# Mutating an antibody against a Ras-GEF domain

The starting design is an antibody Fv modelled against the N-terminal Ras-GEF domain of Ras guanine nucleotide exchange factor C from Dictyostelium discoideum. All structures here are predicted, and the binding outcomes are computed from them rather than measured.

Target sequence: GNPQIMGGSLPQLVDKLTHHNISDPNFRDVFLLTFRAFTTPCNLFDLLVETFQRQKHLKNGRVVNVITSWVVHHFYDFEKDKLSDFTQDPNHNPQLLSEKLEQFIYSEDHQSVSQIKLQYF

Starting design: VH: EVQLVQSGAEVKKPGSSVKVSCKASGGNFSNYVISWVRQAPGQGLEWMGVIVPLFEAINYAQKFQGRVTITADESTSTAYMELSSLRSEDTAVYYCARVAMTPRSEYLDYWGQGTLVTVSS VL: NFMLTQPHSVSESPGKTVTISCTRSSGSIRKDFVQWYQQRPGSAPTTVIYEDSKRPSGVPDRFSGSIDSSSNSASLTISGLKTEDEADYYCQSYDSSIPNDVFGGGTKLTVL

In silico complex, binder last:
Amino acid sequence: GNPQIMGGSLPQLVDKLTHHNISDPNFRDVFLLTFRAFTTPCNLFDLLVETFQRQKHLKNGRVVNVITSWVVHHFYDFEKDKLSDFTQDPNHNPQLLSEKLEQFIYSEDHQSVSQIKLQYF
Amino acid sequence: EVQLVQSGAEVKKPGSSVKVSCKASGGNFSNYVISWVRQAPGQGLEWMGVIVPLFEAINYAQKFQGRVTITADESTSTAYMELSSLRSEDTAVYYCARVAMTPRSEYLDYWGQGTLVTVSS
Amino acid sequence: NFMLTQPHSVSESPGKTVTISCTRSSGSIRKDFVQWYQQRPGSAPTTVIYEDSKRPSGVPDRFSGSIDSSSNSASLTISGLKTEDEADYYCQSYDSSIPNDVFGGGTKLTVL
């Protein structure tokens, strides 16, 4: 379906999550616990990367903090063991998600993504 | 302990609307995910949609898109489901249930008692 | 988009074992976890199996769940059948691509 979020859209919710002094760990933690009810890991990751590029000039690290928390506390999204490679859904695919994360890490300078690298590897 | 208590049975005319309430207790409603499921007499369970109250993030089943409105009020720990343009086929027991978020799945761990909605002329 | 297909009814005697199947129409049954709900007449459903084979607290170990990749199905097995097990049973899986919940059509278990 077409999820409705806070009277707006998922990109607007992701902006709220990553932009303001709403650096409330509870807001982020609940978001990472519940987002699969209204979007997919791959869709969320793509949005986070897009948000990172838009906010890059701010150098605030908030998107990196979200991704780090995702890796640390919800690593099962990146694990390949539940599904056989023959039957994986492109929209919910741990192999694809882990490839997206690694590509993001590779494409950015070390200092910007060092915390993600430390937790992932 | 988590409990979900729903509003009482209703009798409605075709073309009208019904709004069923679901009051939660025994937990932190801000962390809840609430799903709505209906069951026509003698029939199986049919998913209608889900809300994450903290984000007002809502996902509707395609069949009900345009007729169903799911909302929540954190101050009263209550979720609501409103179904409009009622037809006789909408006669059913309507359940709310809390979603337990597990790796790559959602399951309904606590159910309300159900609300019978009868649509008759 | 997939469907979950269950037999309409099954029956068995007290003390025996029954198995209820849940077949996924497209994509692998292993892709998304399967849950099982029990609904006694006049009552709301309750969870008896989640994540393919796990039991919530309070559910007896005579209830078990399993996955068969070759038939692309899940199974709920109830051993040591009791008359109180007479109920409707629903499998459910989460379609992660949409996303949404998918329920099987339900199976009426009769304990003779």

Numbering is sequential along each chain. Antibody residues are marked HC (heavy chain) or LC (light chain), and unmarked residues belong to the target.

In CDR-H2, HC V52, HC L54, HC F55 and HC A57 cover a largely hydrophobic helical patch comprising L13, F27, V30, F31, T34 and F38. The backbones of HC E56 and HC I58 pair with M6 and Q4 in the target's N-terminal loop. CDR-H3 reaches R36, A37 and Y76, while LC Y94 hydrogen-bonds to the R36 backbone and LC K31 forms a salt bridge with D89.

## Design 1

Would HC I58->A/LC S97->D disrupt binding? No, predicted binding improves, and this design becomes the current lead.

HC A58 keeps the Q4 backbone bond, which needs no large side chain. LC D97 grazes T40, whereas the serine lay near D89 and N91. HC V50 gains contact with A37 and HC N59 with F38, perhaps outweighing the loss of the LC K31 salt bridge. Neither mutation can be credited alone.

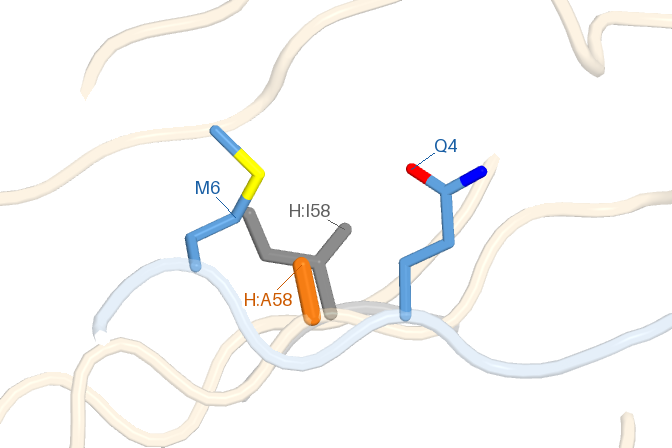
HC I58->A, with the old side chain gray, the new one orange, and target Q4 and M6 blue. In every panel, a dashed line is a polar contact in that particular model; the text goes by what most predictions agree on, which may be fewer bonds.

## Design 2

Would one expect HC V50->I/HC P103->F/LC K31->F/LC P99->T to bind less well than the current lead? Yes, far weaker binding is expected.

The phenylalanines find Y76 and D85, but LC T99 gives up proline's packing against F38 and T39, and HC N59 loses A37 and F38. The new peripheral contacts may be poor compensation for these central ones.

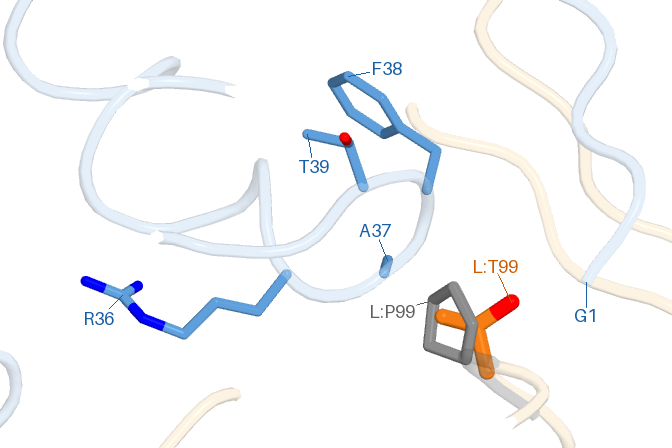
LC P99->T with target R36, A37, F38 and T39.

## Design 3

What consequence does HC V50->I/HC F55->L/HC A57->M/HC A58->N have for binding? Predicted binding becomes much weaker.

HC M57 extends to L13, but HC L55 lacks phenylalanine's contact with F38. The antibody shifts, separating HC V33 from T34 and LC P99 from T39. The long methionine may be hard to accommodate, though its effect is not isolated.

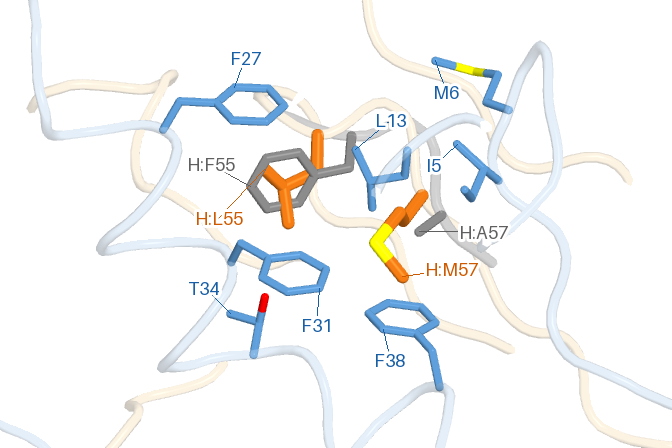
HC F55->L/HC A57->M with target I5, L13, F27, F31 and F38.

## Design 4

Is the HC F55->L/HC Y107->A variant a poorer binder than the current lead? No, it is predicted to be about equivalent.

In a shifted pose, HC L55 loses L13 and V30 but retains F27, F31 and F38, suggesting that a smaller hydrophobic residue can serve this aromatic cluster. HC position 107 makes no lasting contact before or after. The current lead stays.

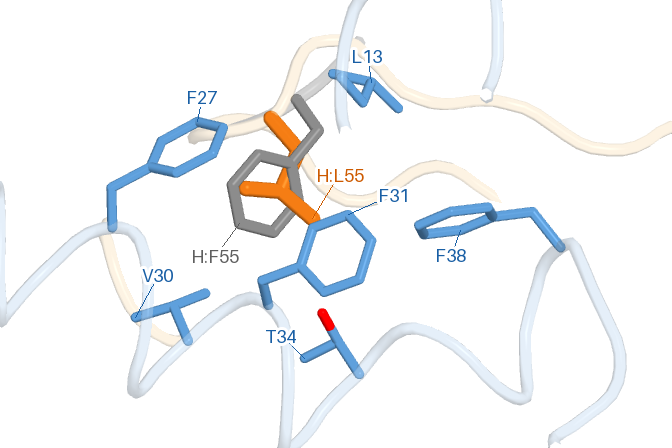
HC F55->L with target L13, F27, V30, F31 and F38.

## Design 5

Gain, loss or no change from HC A58->I/HC A100->N/LC D97->S/LC N100->T? A predicted loss.

HC I58 adds packing against M6, while the other new residues touch the target lightly at most. HC F55 parts from F38 and HC V50 from A37, so a looser hold on the helical patch may be responsible.

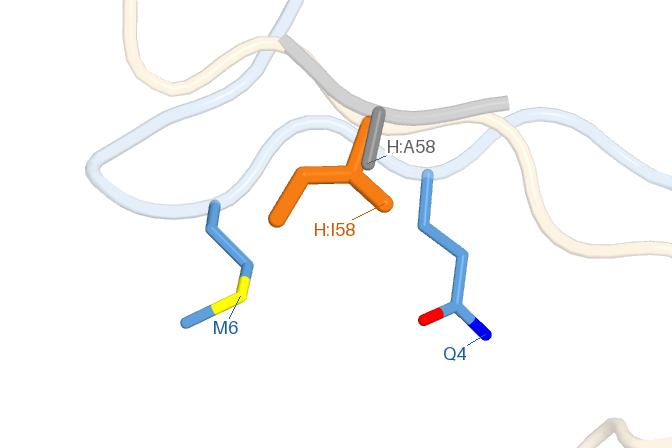
HC A58->I with target Q4 and M6.

## Design 6

Would HC P53->V/LC D97->S disrupt binding? Yes, modelled binding is severely weakened.

HC position 53 stays off the target, and LC position 97 still only grazes T40. The pose nevertheless moves, and packing against A37 and T39 is lost. The mutated residues' own contacts do not explain the drop.

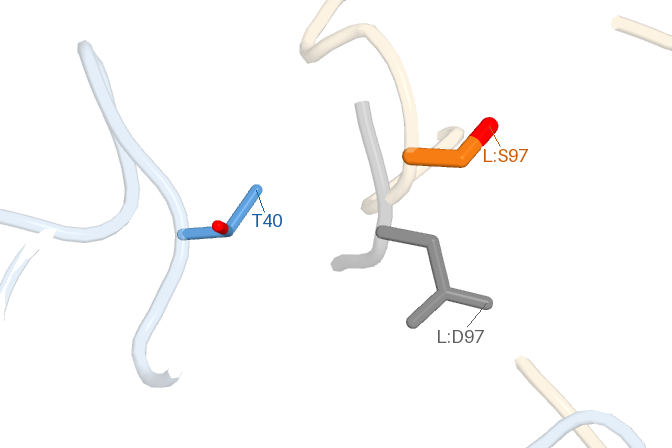
LC D97->S with target T40.

## Design 7

Would one anticipate weaker binding from HC F55->L/HC A58->I/HC E106->R/LC D32->E? Yes, the prediction is weaker than for the current lead.

HC R106 settles against A37, HC I58 against Q4, and LC E32 hydrogen-bonds to H92. However, the antibody shifts, HC L55 misses L13, HC A57 leaves I5, and HC N59 loses its A37 bond. These CDR-H2 losses plausibly outweigh the additions.

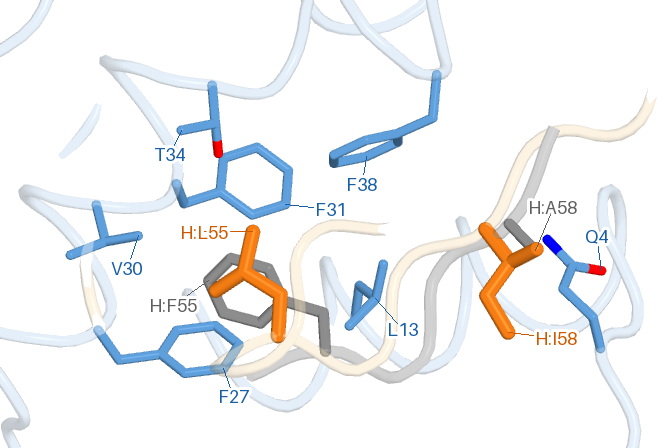
HC F55->L/HC A58->I with target Q4, L13, F27, F31 and F38.

## Design 8

What does HC F55->L/HC E56->G/HC A57->V/LC Y94->H do to binding? Predicted binding becomes slightly stronger, and all four mutations enter the current lead.

HC V57 keeps I5 and F38 and picks up L13, which HC position 55 relinquishes, so the two appear to share the hydrophobic patch. HC G56 preserves the M6 backbone bond without a side chain, and LC H94 preserves the R36 bond. HC R104 gains a salt bridge with E79.

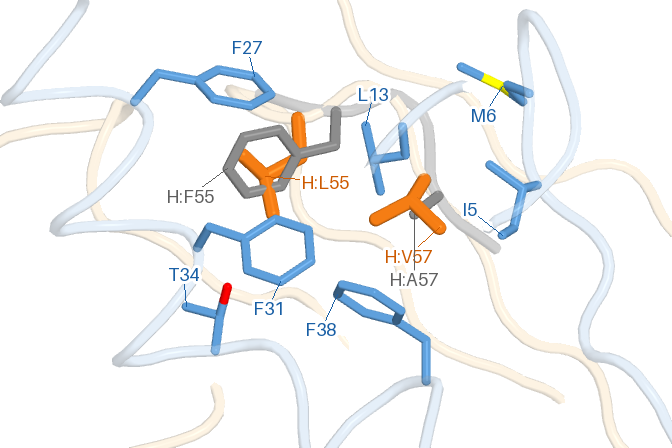
HC F55->L/HC A57->V with target I5, L13, F27, F31 and F38.

## Design 9

Does HC G56->E/HC E106->H/LC H94->Y/LC D97->E make a poorer binder than the current lead? Yes, a poorer one is predicted.

LC Y94 adds packing against R36 and LC E97 bonds to H92, but HC H106 lacks glutamate's bond to A37. As the pose shifts, M6 backbone pairing passes from HC position 56 to HC A58, and the E79 salt bridge breaks. This rearrangement may fit less well.

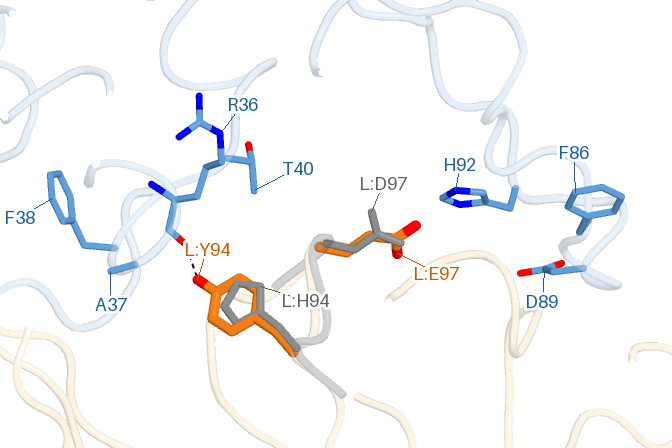
LC H94->Y/LC D97->E with target R36, T40 and H92.

## Design 10

Gain, loss or no change from HC Y32->S/HC P53->V/HC E106->Q/HC L108->F? A slight predicted gain, making this the current lead.

HC Q106 only brushes R36 and A37, where glutamate packed and hydrogen-bonded. The other three positions have no stable target contact before or after. The contacts leave the gain unexplained, although an effect on loop shape is possible.

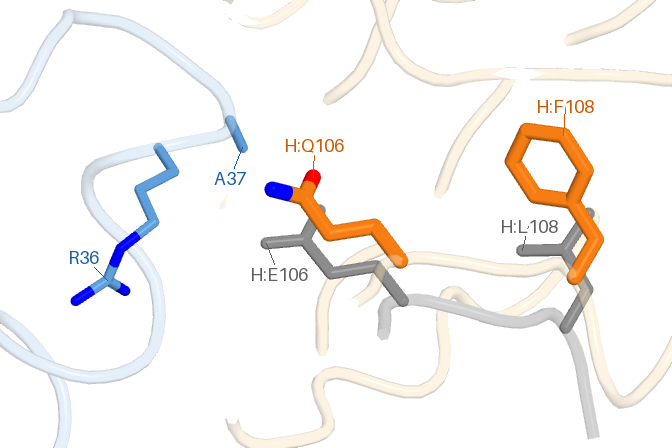
HC E106->Q/HC L108->F with target R36 and A37.

## Design 11

Would HC R104->Y/LC I98->T disrupt binding? No, predicted binding looks undisturbed, and the current lead stays.

HC Y104 keeps Y76 and trades the E79 salt bridge for hydrogen bonds to D77 and packing that includes R36 and K80. The exchange seems roughly even. LC position 98 still just grazes G1.

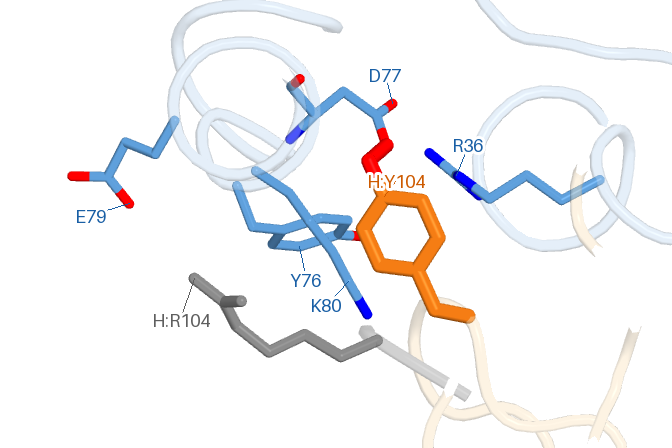
HC R104->Y with target R36, Y76, D77, E79 and K80.

## Design 12

Would one expect HC L55->F/HC G56->E/HC A58->I/LC H94->Y to bind less well than the current lead? Yes, much weaker binding is expected.

These restored starting residues reach L13 and V30, pair with M6 and Q4, and add a bond to A37. Yet the antibody moves, HC V33 loses T34, and HC N59 loses A37 and F38. A bulkier CDR-H2 may gain local contacts at the expense of overall seating.

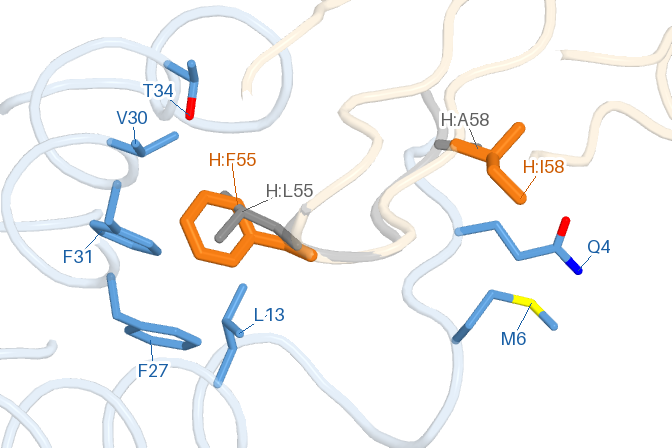
HC L55->F/HC A58->I with target Q4, M6, L13, F27 and F31.

## Design 13

What consequence does HC G56->E/HC V57->A/LC H94->Y/LC I98->V have? Computed binding becomes weaker.

HC A57 still meets F38 but loses valine's contacts with I5 and L13. Contacts at the other three positions hardly change, making the reduced hydrophobic packing a plausible but unproven cause.

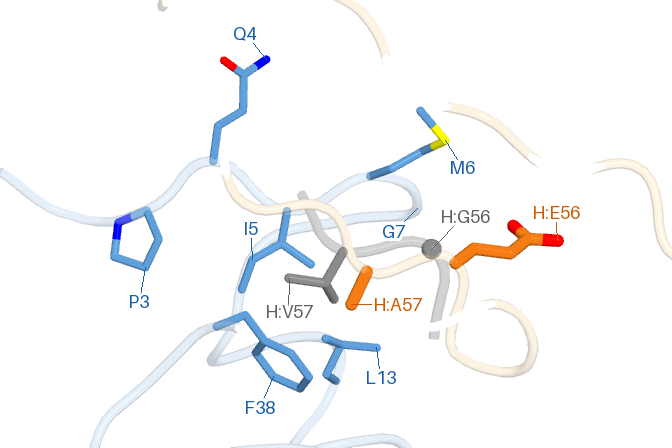
HC V57->A/HC G56->E with target I5, M6, L13 and F38.

## Design 14

Is the HC N31->Y/HC V50->L/HC L55->Y/HC P103->S variant a poorer binder? No, it is modelled as about equivalent, so the current lead stays.

HC Y55 exchanges F38 for L13 and V30 and hydrogen-bonds to the F27 and F31 backbones. HC Y31 bonds to D24 and N26, HC L50 rests against A37, and HC S103 retains Y76. The new hydrogen bonds may merely repay the cost of removing polar groups from water.

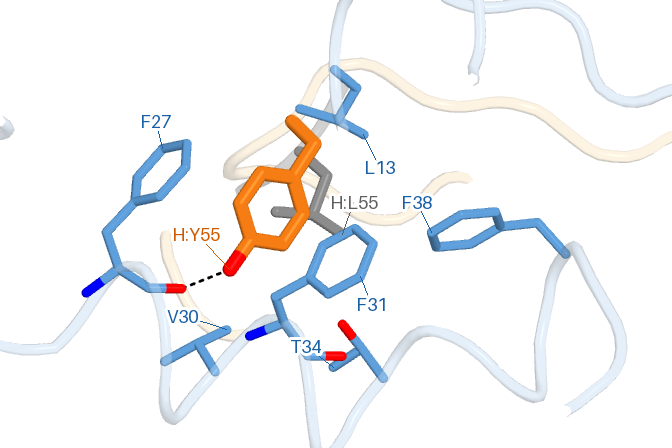
HC L55->Y with target L13, F27, V30, F31 and F38.

## Design 15

Gain, loss or no change from HC N31->F/HC V33->N/HC G56->V/HC A58->W? A large predicted loss.

HC W58 spreads from Q4 to G7, where alanine only brushed Q4, and HC F31 meets V30. The pose shifts, HC V57 loses I5, and polar HC N33 scarcely reaches T34. Added bulk may be displacing the close hydrophobic fit.

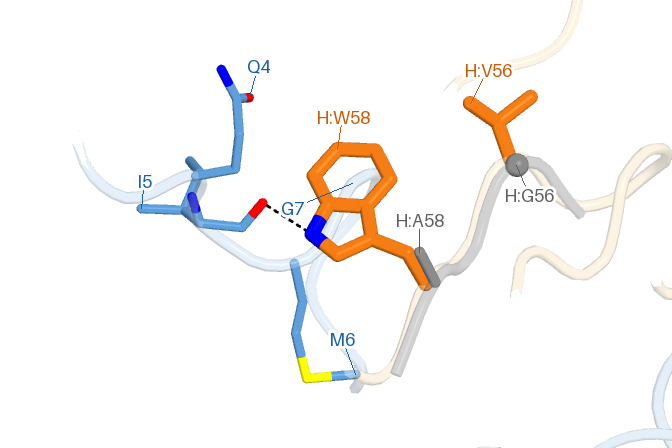
HC A58->W/HC G56->V with target Q4, I5, M6 and G7.

## Design 16

Would HC A58->F/HC N59->V/LC S28->Y/LC H94->D disrupt binding? Yes, predicted binding falls sharply.

In a shifted pose, HC F58 covers I5 to G7 and LC Y28 moves from D89 to D85, F86 and Q88. The hydrogen bonds to the A37 and R36 backbones vanish, plausibly because the side chains of HC V59 and LC D94 cannot donate them.

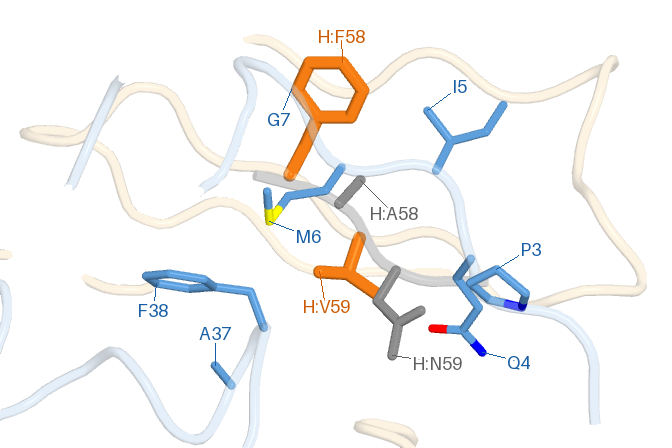
HC N59->V/HC A58->F with target Q4, I5, M6, A37 and F38.

## Design 17

Would one anticipate weaker binding from HC V57->L/HC R104->H/LC R30->E/LC K31->D? Yes, weaker binding is predicted.

HC L57 trades I5 for G8, HC H104 lacks the E79 salt bridge, and LC D31 leaves H92 for K80 as the antibody shifts. Removing three positive charges may suit this acid-rich stretch of the target poorly.

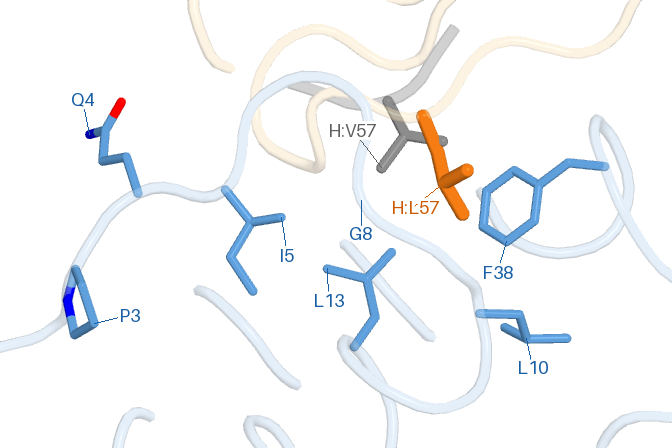
HC V57->L with target I5, G8, L13 and F38.

## Design 18

What does LC H94->L/LC I98->V/LC N100->V/LC D101->Q do to binding? Predicted binding is essentially unchanged, and the current lead stays.

LC L94 loses the R36 hydrogen bond, LC V98 gains P3, and the other two positions remain off the target. In the shifted pose, HC L55 reaches V30 and HC N59 pairs with the I5 backbone, possibly compensating.

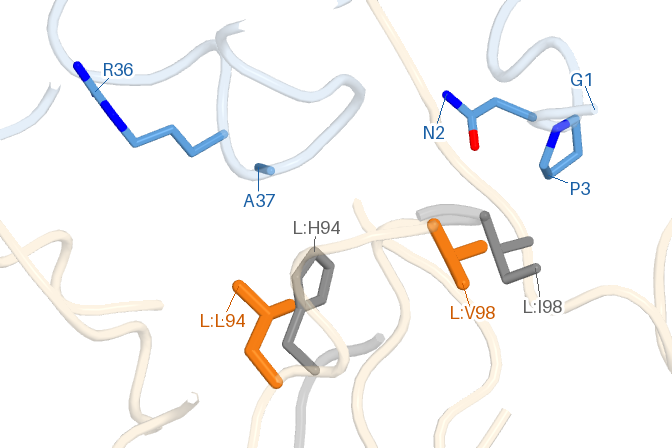
LC I98->V/LC H94->L with target G1, P3, R36 and A37.

## What this target wants

Design 10 is the best overall, with far better predicted binding than the start. It combines the mutations of designs 1, 8 and 10.

Final sequence: VH: EVQLVQSGAEVKKPGSSVKVSCKASGGNFSNSVISWVRQAPGQGLEWMGVIVVLLGVANYAQKFQGRVTITADESTSTAYMELSSLRSEDTAVYYCARVAMTPRSQYFDYWGQGTLVTVSS VL: NFMLTQPHSVSESPGKTVTISCTRSSGSIRKDFVQWYQQRPGSAPTTVIYEDSKRPSGVPDRFSGSIDSSSNSASLTISGLKTEDEADYYCQSHDSDIPNDVFGGGTKLTVL

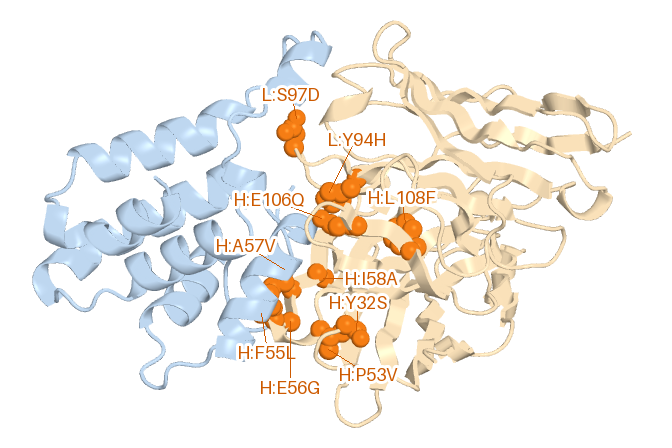
The final complex, with the target pale blue, the binder pale orange, and side chains that differ from the start as orange spheres.

The predictions favor compact hydrophobic coverage of the helical patch, with HC V33 and HC V52 on T34, HC L54 on V30, HC L55 among F27, F31 and F38, and HC V57 spanning I5, L13 and F38. HC N59 bonds to the A37 backbone and, like LC P99, lies against F38. There is apparently some latitude, since designs with tyrosine at HC position 55 or 104, or leucine at LC position 94, hold level.

Because mutations always come in groups, the preference at any one position is an inference. The predictions favor glycine at HC position 56, valine at HC position 57 and alanine at HC position 58, where every design that enlarges the alanine fares worse. They also favor keeping LC K31 and LC D97, with glutamine or glutamate at HC position 106. They disfavor extra bulk or peripheral contacts that come at the cost of the fit around T34, A37 and F38.